Interviewer: The target is protein McbG from Escherichia coli: MDIIEKRITKRHLSESELSGVNYYNCIFERIQLDNFNFRDCEFEKCRFVNCSIKNLKLNFFKLIDCEFKDCLLQGVNAADIMFPCTFSLVNCDLRFVDFISLRLQKSIFLSCRFRDCLFEETDLRKSDFTGSEFNNTEFRHSDLSHCDFSMTEGLDINPEINRILSIKIPQEAGLKILKRMGVVVGG

The starting nanobody, numbered sequentially along its chain, is: QLQLVESGGGLVQAGGSLRLSCTASGSYINMGWFRQGPGKEREFVASIRWSSGKTYYVDSVKGRFTISRDNAKNTLYLQMNSLKSEDTAVYYCAAQVEYRGRILTHWGKGTRVTVSS

The two are predicted to dock like this:
Amino acid sequence: MDIIEKRITKRHLSESELSGVNYYNCIFERIQLDNFNFRDCEFEKCRFVNCSIKNLKLNFFKLIDCEFKDCLLQGVNAADIMFPCTFSLVNCDLRFVDFISLRLQKSIFLSCRFRDCLFEETDLRKSDFTGSEFNNTEFRHSDLSHCDFSMTEGLDINPEINRILSIKIPQEAGLKILKRMGVVVGG
Amino acid sequence: QLQLVESGGGLVQAGGSLRLSCTASGSYINMGWFRQGPGKEREFVASIRWSSGKTYYVDSVKGRFTISRDNAKNTLYLQMNSLKSEDTAVYYCAAQVEYRGRILTHWGKGTRVTVSS
Repeated sequence: MDIIEKRITKRHLSESELSGVNYYNCIFERIQLDNFNFRDCEFEKCRFVNCSIKNLKLNFFKLIDCEFKDCLLQGVNAADIMFPCTFSLVNCDLRFVDFISLRLQKSIFLSCRFRDCLFEETDLRKSDFTGSEFNNTEFRHSDLSHCDFSMTEGLDINPEINRILSIKIPQEAGLKILKRMGVVVGG
Repeated sequence: QLQLVESGGGLVQAGGSLRLSCTASGSYINMGWFRQGPGKEREFVASIRWSSGKTYYVDSVKGRFTISRDNAKNTLYLQMNSLKSEDTAVYYCAAQVEYRGRILTHWGKGTRVTVSS
């Protein structure tokens, strides 16, 4: 079923699951979801604004050219997203979100708060994390080369297990990288 | 064991056509083509969703490339028409399967396409 150029309301979203629905150029505004499942659903050119999405279950899911702005995302395992996968995050609060084995090159993740999140085996080359905050958030076996981490806080990157060629980072994050390499800083 | 075998690459003049094939062993939920040009990162080209047959294309190939499949032969195709020099790349077949609640991506070894002026 194709839904085109619509404002999506709670009535369009069943209590816990939708299956086989394709959204094109739709807007989801002030939607609150908890323990919801999008099975075989596709979102193309959709905008999610001021949404609160918790414990999202993604089965055979596609996100293409989507934008999340001013959203709360909690308890999401993004490993179940099929290619192609492209989306942006602006001023979002993310907690317990796992990005696993995704190709997210040149992604826009501006002014976001990542808390207890994981990026594992993720291609993030040339992505923009400007202004974002990280708390208990890890990058593992990921390519962060040419990422912009300007004005970030709490960034802690292990250079032994990630590629970090030409990353732009605050001085505090640079000191943490040196400490992980065994360098004693500030004596 | 999942195996993807690509074929159909070669040298072609600009404006020409090639058809790439990818023979797969197994069942997939999503399949597609990626390419990596000289000095570039691997990029998405086209995909086809198993359940619906719905296709997606990167903008640079829309109207020129067509992805399709033959379910009886478990074979994925990429018909490439009106080829340009910027289409020069190694083309990789990719397939996604569901295994124990996770999506796993399997990659072929690639087939080279060279488009000359």

Designer: All the structures and outcomes here are computed predictions, not measurements.

Interviewer: The first round is K54R, in the binder's CDR2 loop. How does it fare?

Designer: It scores slightly above the start and becomes the baseline. Lysine forms a salt bridge with target E42. Arginine keeps that bridge, adds one to target D2 and rests against N22, probably because its broad guanidinium group can span neighbouring acids.

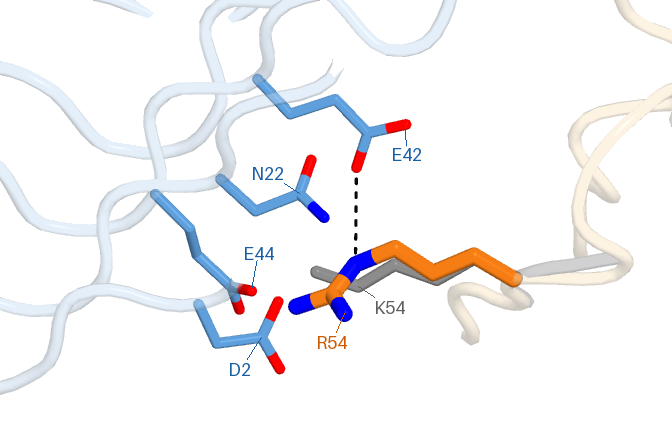
K54R beside target D2, N22, E42 and E44, with the old side chain gray, the new one orange and target residues blue. Each close-up shows one of several predicted models, with close polar atoms joined by dashes; the text goes by what most predictions agree on, which may be fewer bonds.

Interviewer: What about R102K, in CDR3?

Designer: It scores about level, so the baseline stays. Arginine only grazes target N77, A79 and D80, and lysine grazes just D80. The swap keeps the positive charge and seems to have little contact to lose.

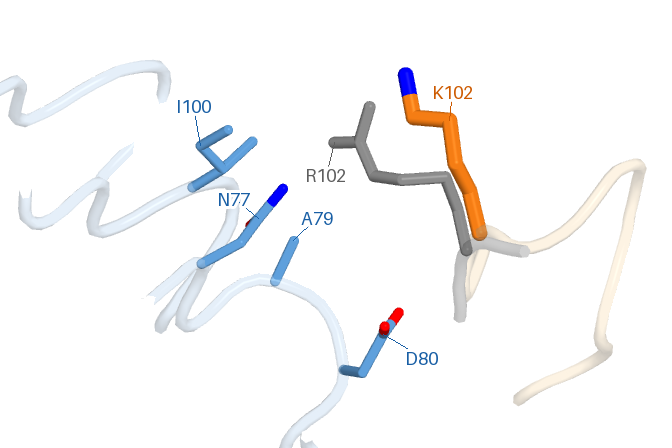
R102K with target N77, A79, D80 and I100.

Interviewer: And M31Y, at the end of CDR1?

Designer: Predicted binding is essentially unchanged, and methionine stays. Either side chain merely brushes target F83, so the aromatic ring finds no new packing on the target. Binder R54 and Y56 trade some contacts without a net benefit.

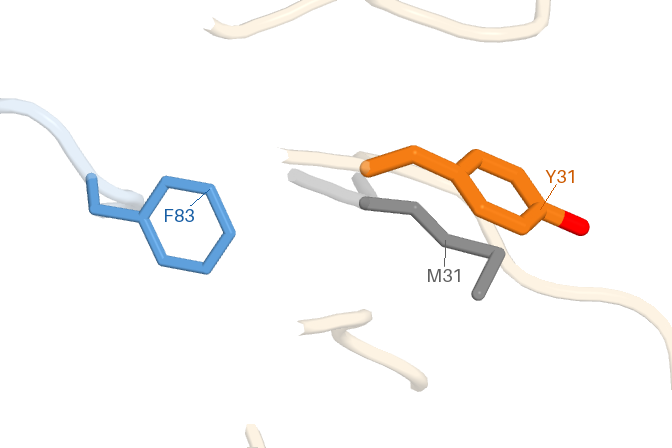
M31Y next to target F83.

Interviewer: What does M31A/L104T do?

Designer: The pair ties with the baseline and is set aside. Alanine still just skims target F83, while neither leucine nor threonine at binder position 104 holds a lasting contact. Both positions appear peripheral to the interface.

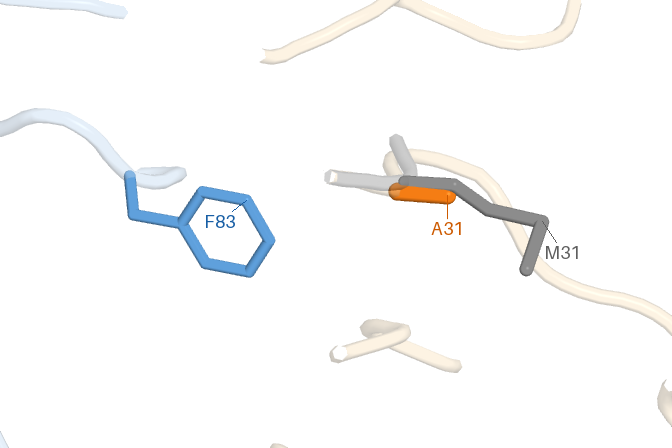
M31A next to target F83.

Interviewer: How does R49M/Q96V, spanning CDR2 and CDR3, compare?

Designer: It scores far below the baseline. Binder R49 has salt bridges to target D40 and E42 and a hydrogen bond to the F60 backbone. Binder Q96 lies against target M82 and F83 and hydrogen-bonds to the F83 backbone. The nonpolar replacements cannot supply those polar links, but the variant has no reliable placement on the target, and this round cannot separate the two swaps.

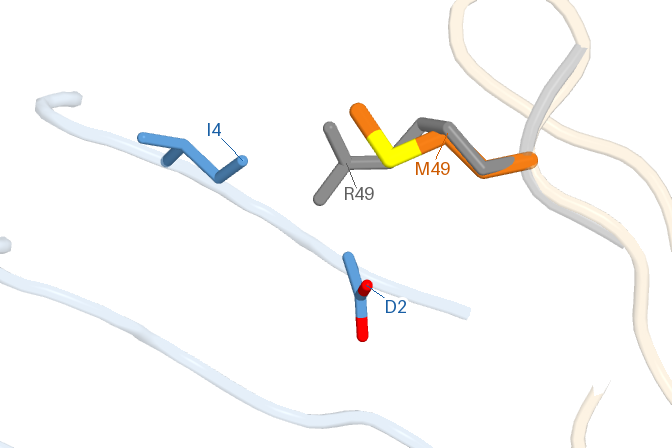
R49M with target D2 and I4, the old binder laid onto the new pose.

Interviewer: What happens with R54K/I103W?

Designer: This design is predicted to bind far more weakly. In CDR3, isoleucine touches target F60 and D80; tryptophan adds I81, M82 and hydrogen bonds to the D80 backbone. However, binder I29 and N30 lose their packing against target M82, and N30 loses its hydrogen bond to target K62. The bulky ring may displace useful neighbours, though the lysine also gives up the bridge to target D2, so either swap could contribute.

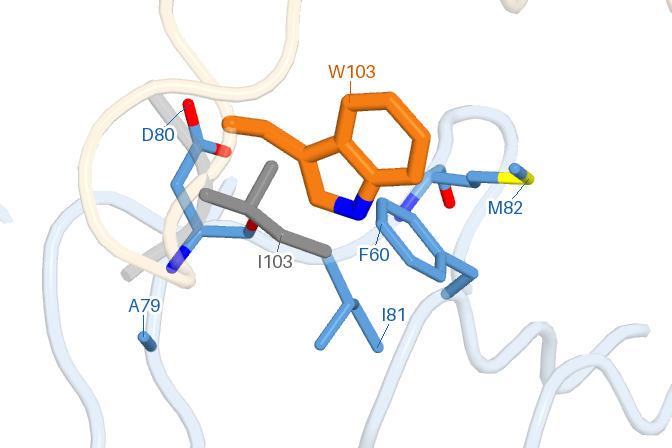
I103W among target F60, A79, D80, I81 and M82.

Interviewer: Where does I29L/R49M land?

Designer: Roughly even with the baseline, which stands. In CDR1, leucine keeps isoleucine's contact with target F60 but loses M82. Methionine trades arginine's salt bridges for packing against target E42, F60, K62 and M82. Since R49M is tolerated here, Q96V becomes the likelier cause of the earlier drop with R49M/Q96V.

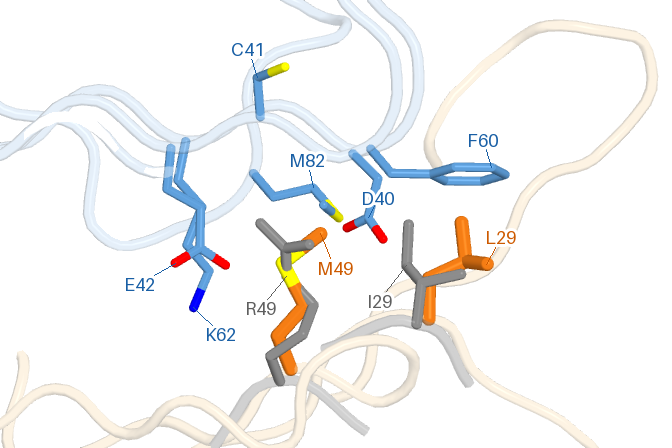
R49M and I29L with target D40, E42, F60, K62 and M82.

Interviewer: What comes of R102L?

Designer: It scores below the baseline. Leucine only grazes target D80, and arginine's contacts are faint too, so local packing explains little. Elsewhere, binder E41 loses its salt bridge to target R125, but that also happens with the harmless R102K. Because lysine is tolerated and leucine is not, a positive or simply polar side chain may suit this spot near target D80.

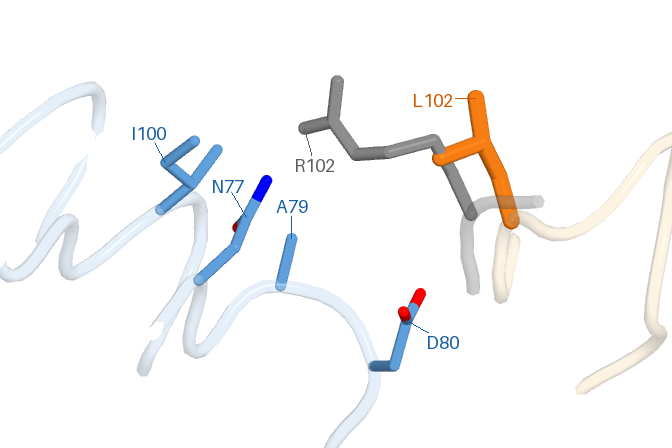
R102L with target N77, A79, D80 and I100.

Interviewer: And Q96I/I103F, both in CDR3?

Designer: Modelled binding is far weaker, and no dependable bound arrangement emerges. Isoleucine cannot reproduce glutamine's side-chain hydrogen bond to the target F83 backbone, and phenylalanine adds bulk where binder I103 meets target F60 and D80. Either could matter, but there are no trustworthy new contacts to judge by.

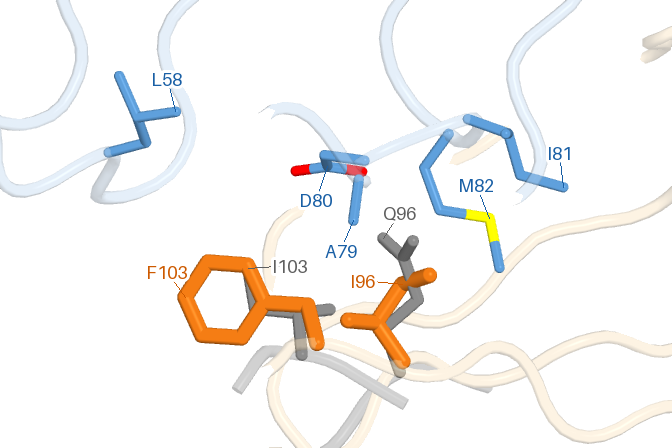
Q96I and I103F with target L58, A79, D80, I81 and M82, the old binder laid onto the new pose.

Interviewer: How does I29M/Q96M do?

Designer: It falls far below the baseline. Binder M29 still meets target F60 and M82, and binder M96 still meets target M82 and F83. What disappears at these positions is glutamine's hydrogen bond to the F83 backbone. That suggests packing alone cannot replace the amide, although the swaps come together and other contacts shift.

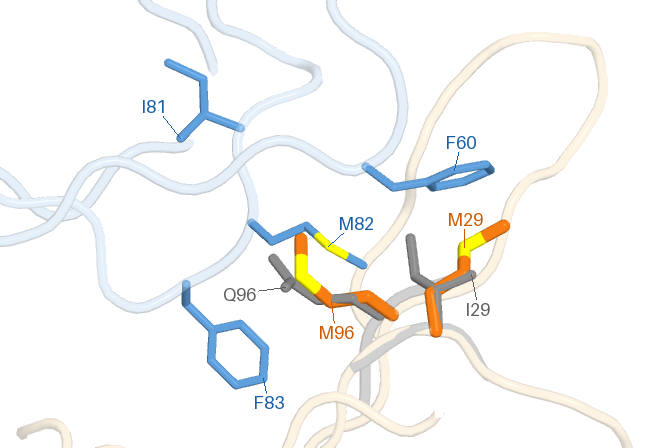
Q96M and I29M against target F60, I81, M82 and F83.

Interviewer: What is the result of I29A/M31A?

Designer: It scores above the baseline, and both swaps carry forward. Binder A29 keeps target F60 but lets go of M82, while A31 remains marginal to target F83. Meanwhile, binder I103 gains target M82, and binder R49 gains target K62. Smaller CDR1 side chains may let the other loops settle closer. M31A made no difference alongside L104T, which hints at I29A, but no variant isolates it.

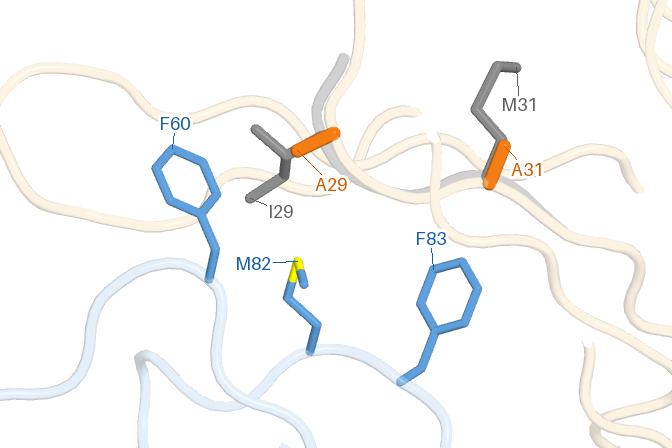
I29A and M31A with target F60, M82 and F83.

Interviewer: On that baseline, what does R54N/Q96M give?

Designer: A design expected to bind far more weakly. Short, neutral asparagine hardly reaches target N22 and E42, and arginine's salt bridges to D2 and E42 are gone. Methionine again preserves the packing at binder position 96 without the bond to the target F83 backbone. Both losses plausibly contribute.

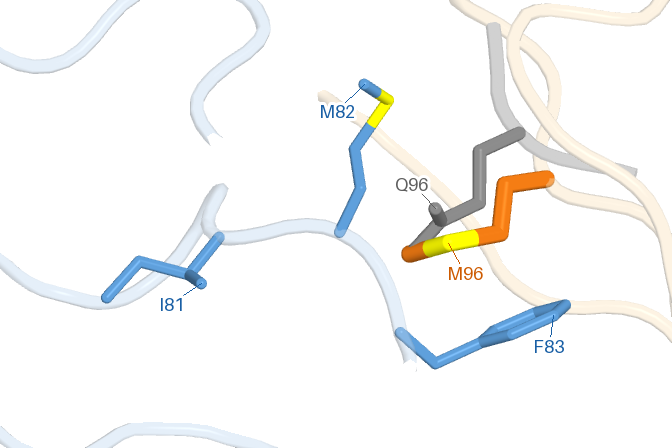
Q96M beside target I81, M82 and F83.

Interviewer: How about R49M/S51E, both in CDR2?

Designer: There is no appreciable change, and neither swap is kept. Methionine rests on target K62 and M82, which may offset losing arginine's bridges to D40 and E42. Binder S51 only brushes target D40, and glutamate, which shares that residue's charge, finds no steady partner.

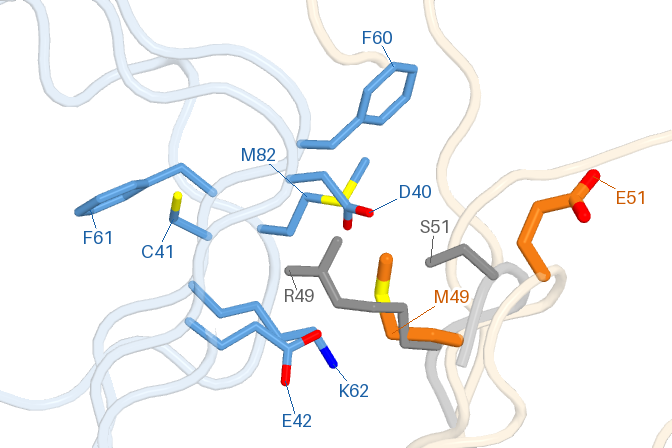
R49M and S51E with target D40, E42, F60, K62 and M82.

Interviewer: What follows from R49T/I103T?

Designer: The pair edges slightly above the baseline and replaces it. Binder T49 gives up arginine's salt bridges and its bond to the target F60 backbone, but hydrogen-bonds to target E42 and K62. Binder T103 loses target F60, keeps packing against D80 and M82, and adds hydrogen bonds with D80. Threonine's hydroxyl and methyl groups seem suited to these partly polar surfaces, though the small gain belongs to the pair.

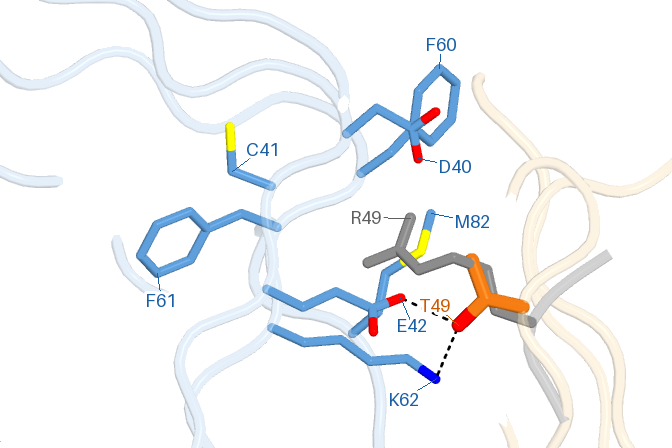
R49T with target D40, E42, F60, K62 and M82.

Interviewer: How does R54K fare in this setting?

Designer: It scores below the baseline, so arginine stays. Here arginine bridges target D2, E42 and E44 and touches N22, whereas lysine bridges only E42. This single swap agrees with the first round: the charge is the same, so arginine's reach and shape probably make the difference.

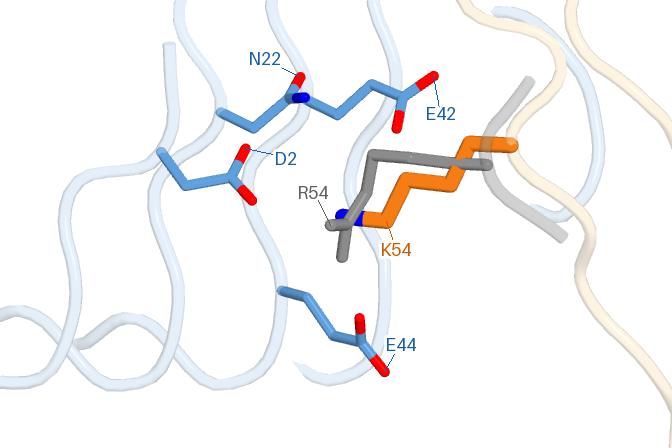
R54K beside target D2, N22, E42 and E44.

Interviewer: And N30I, in CDR1?

Designer: Predicted binding is far weaker. Asparagine hydrogen-bonds to target K62 and the F83 backbone while lying against M82. Isoleucine's branched, nonpolar side chain can make neither bond, which is the likely reason, although the variant cannot be placed on the target with confidence.

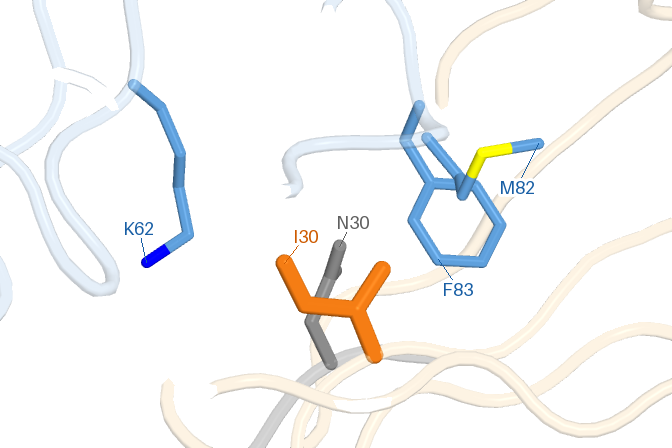
N30I with target K62, M82 and F83.

Interviewer: What does Y56W/E98I do?

Designer: It scores on a par with the baseline and is not adopted. Just after CDR2, tryptophan keeps tyrosine's packing against target E42, E44, I64 and P84, adds K62, and moves the hydrogen bond from E42 to E44. In CDR3, isoleucine keeps target F60 and adds M82. Losses nearby may cancel these gains: binder S47 drops its bond to target K62, and binder R54 loses target D2 and N22.

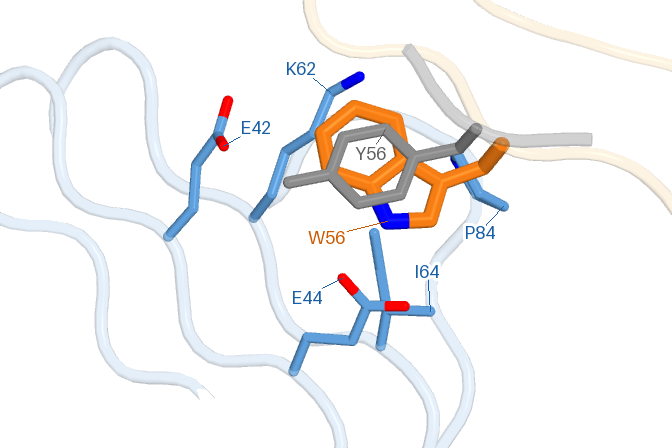
Y56W with target E42, E44, K62, I64 and P84.

Interviewer: Which design comes out best overall?

Designer: The one carrying I29A/M31A/R49T/K54R/I103T, which scores far above the start and has a confidently predicted interface: QLQLVESGGGLVQAGGSLRLSCTASGSYANAGWFRQGPGKEREFVASITWSSGRTYYVDSVKGRFTISRDNAKNTLYLQMNSLKSEDTAVYYCAAQVEYRGRTLTHWGKGTRVTVSS

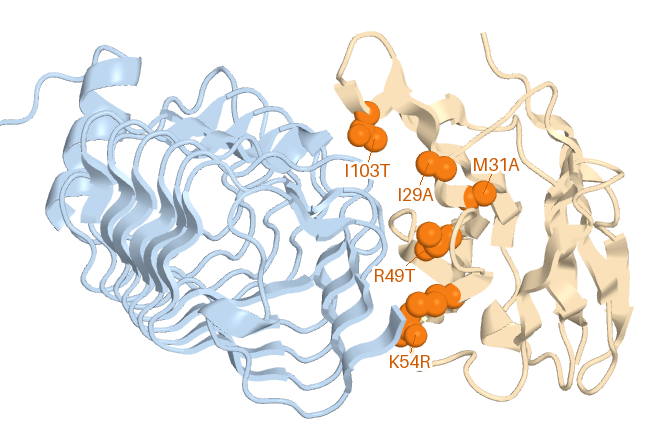
The whole final complex, with the target pale blue, the binder pale orange and side chains that differ from the start as orange spheres.

Interviewer: So what does this target want from a binder?

Designer: The predictions favor a hydrophobic centre secured by hydrogen bonds. Binder F34, F44, S47 and A94 surround target F83, while the amides of binder N30 and Q96 bond to its backbone and lie against target M82. At the target's acidic patch of D2, E42 and E44, they favor arginine over lysine at binder position 54, with an aromatic residue at 56 covering target I64 and P84.

They also favor paired alanines at binder positions 29 and 31 and, slightly, paired threonines at 49 and 103, which bond to target E42, K62 and D80. Binder position 102 does better with arginine or lysine than with leucine.

Above all, the predictions argue against nonpolar replacements for binder N30 or Q96. Every design with one scores far lower, although Q96 never changes alone. Large aromatics at binder position 103 also appear only in pairs that score far lower, so extra packing looks like a poor trade when it costs the hydrogen bonds around target F83 and K62.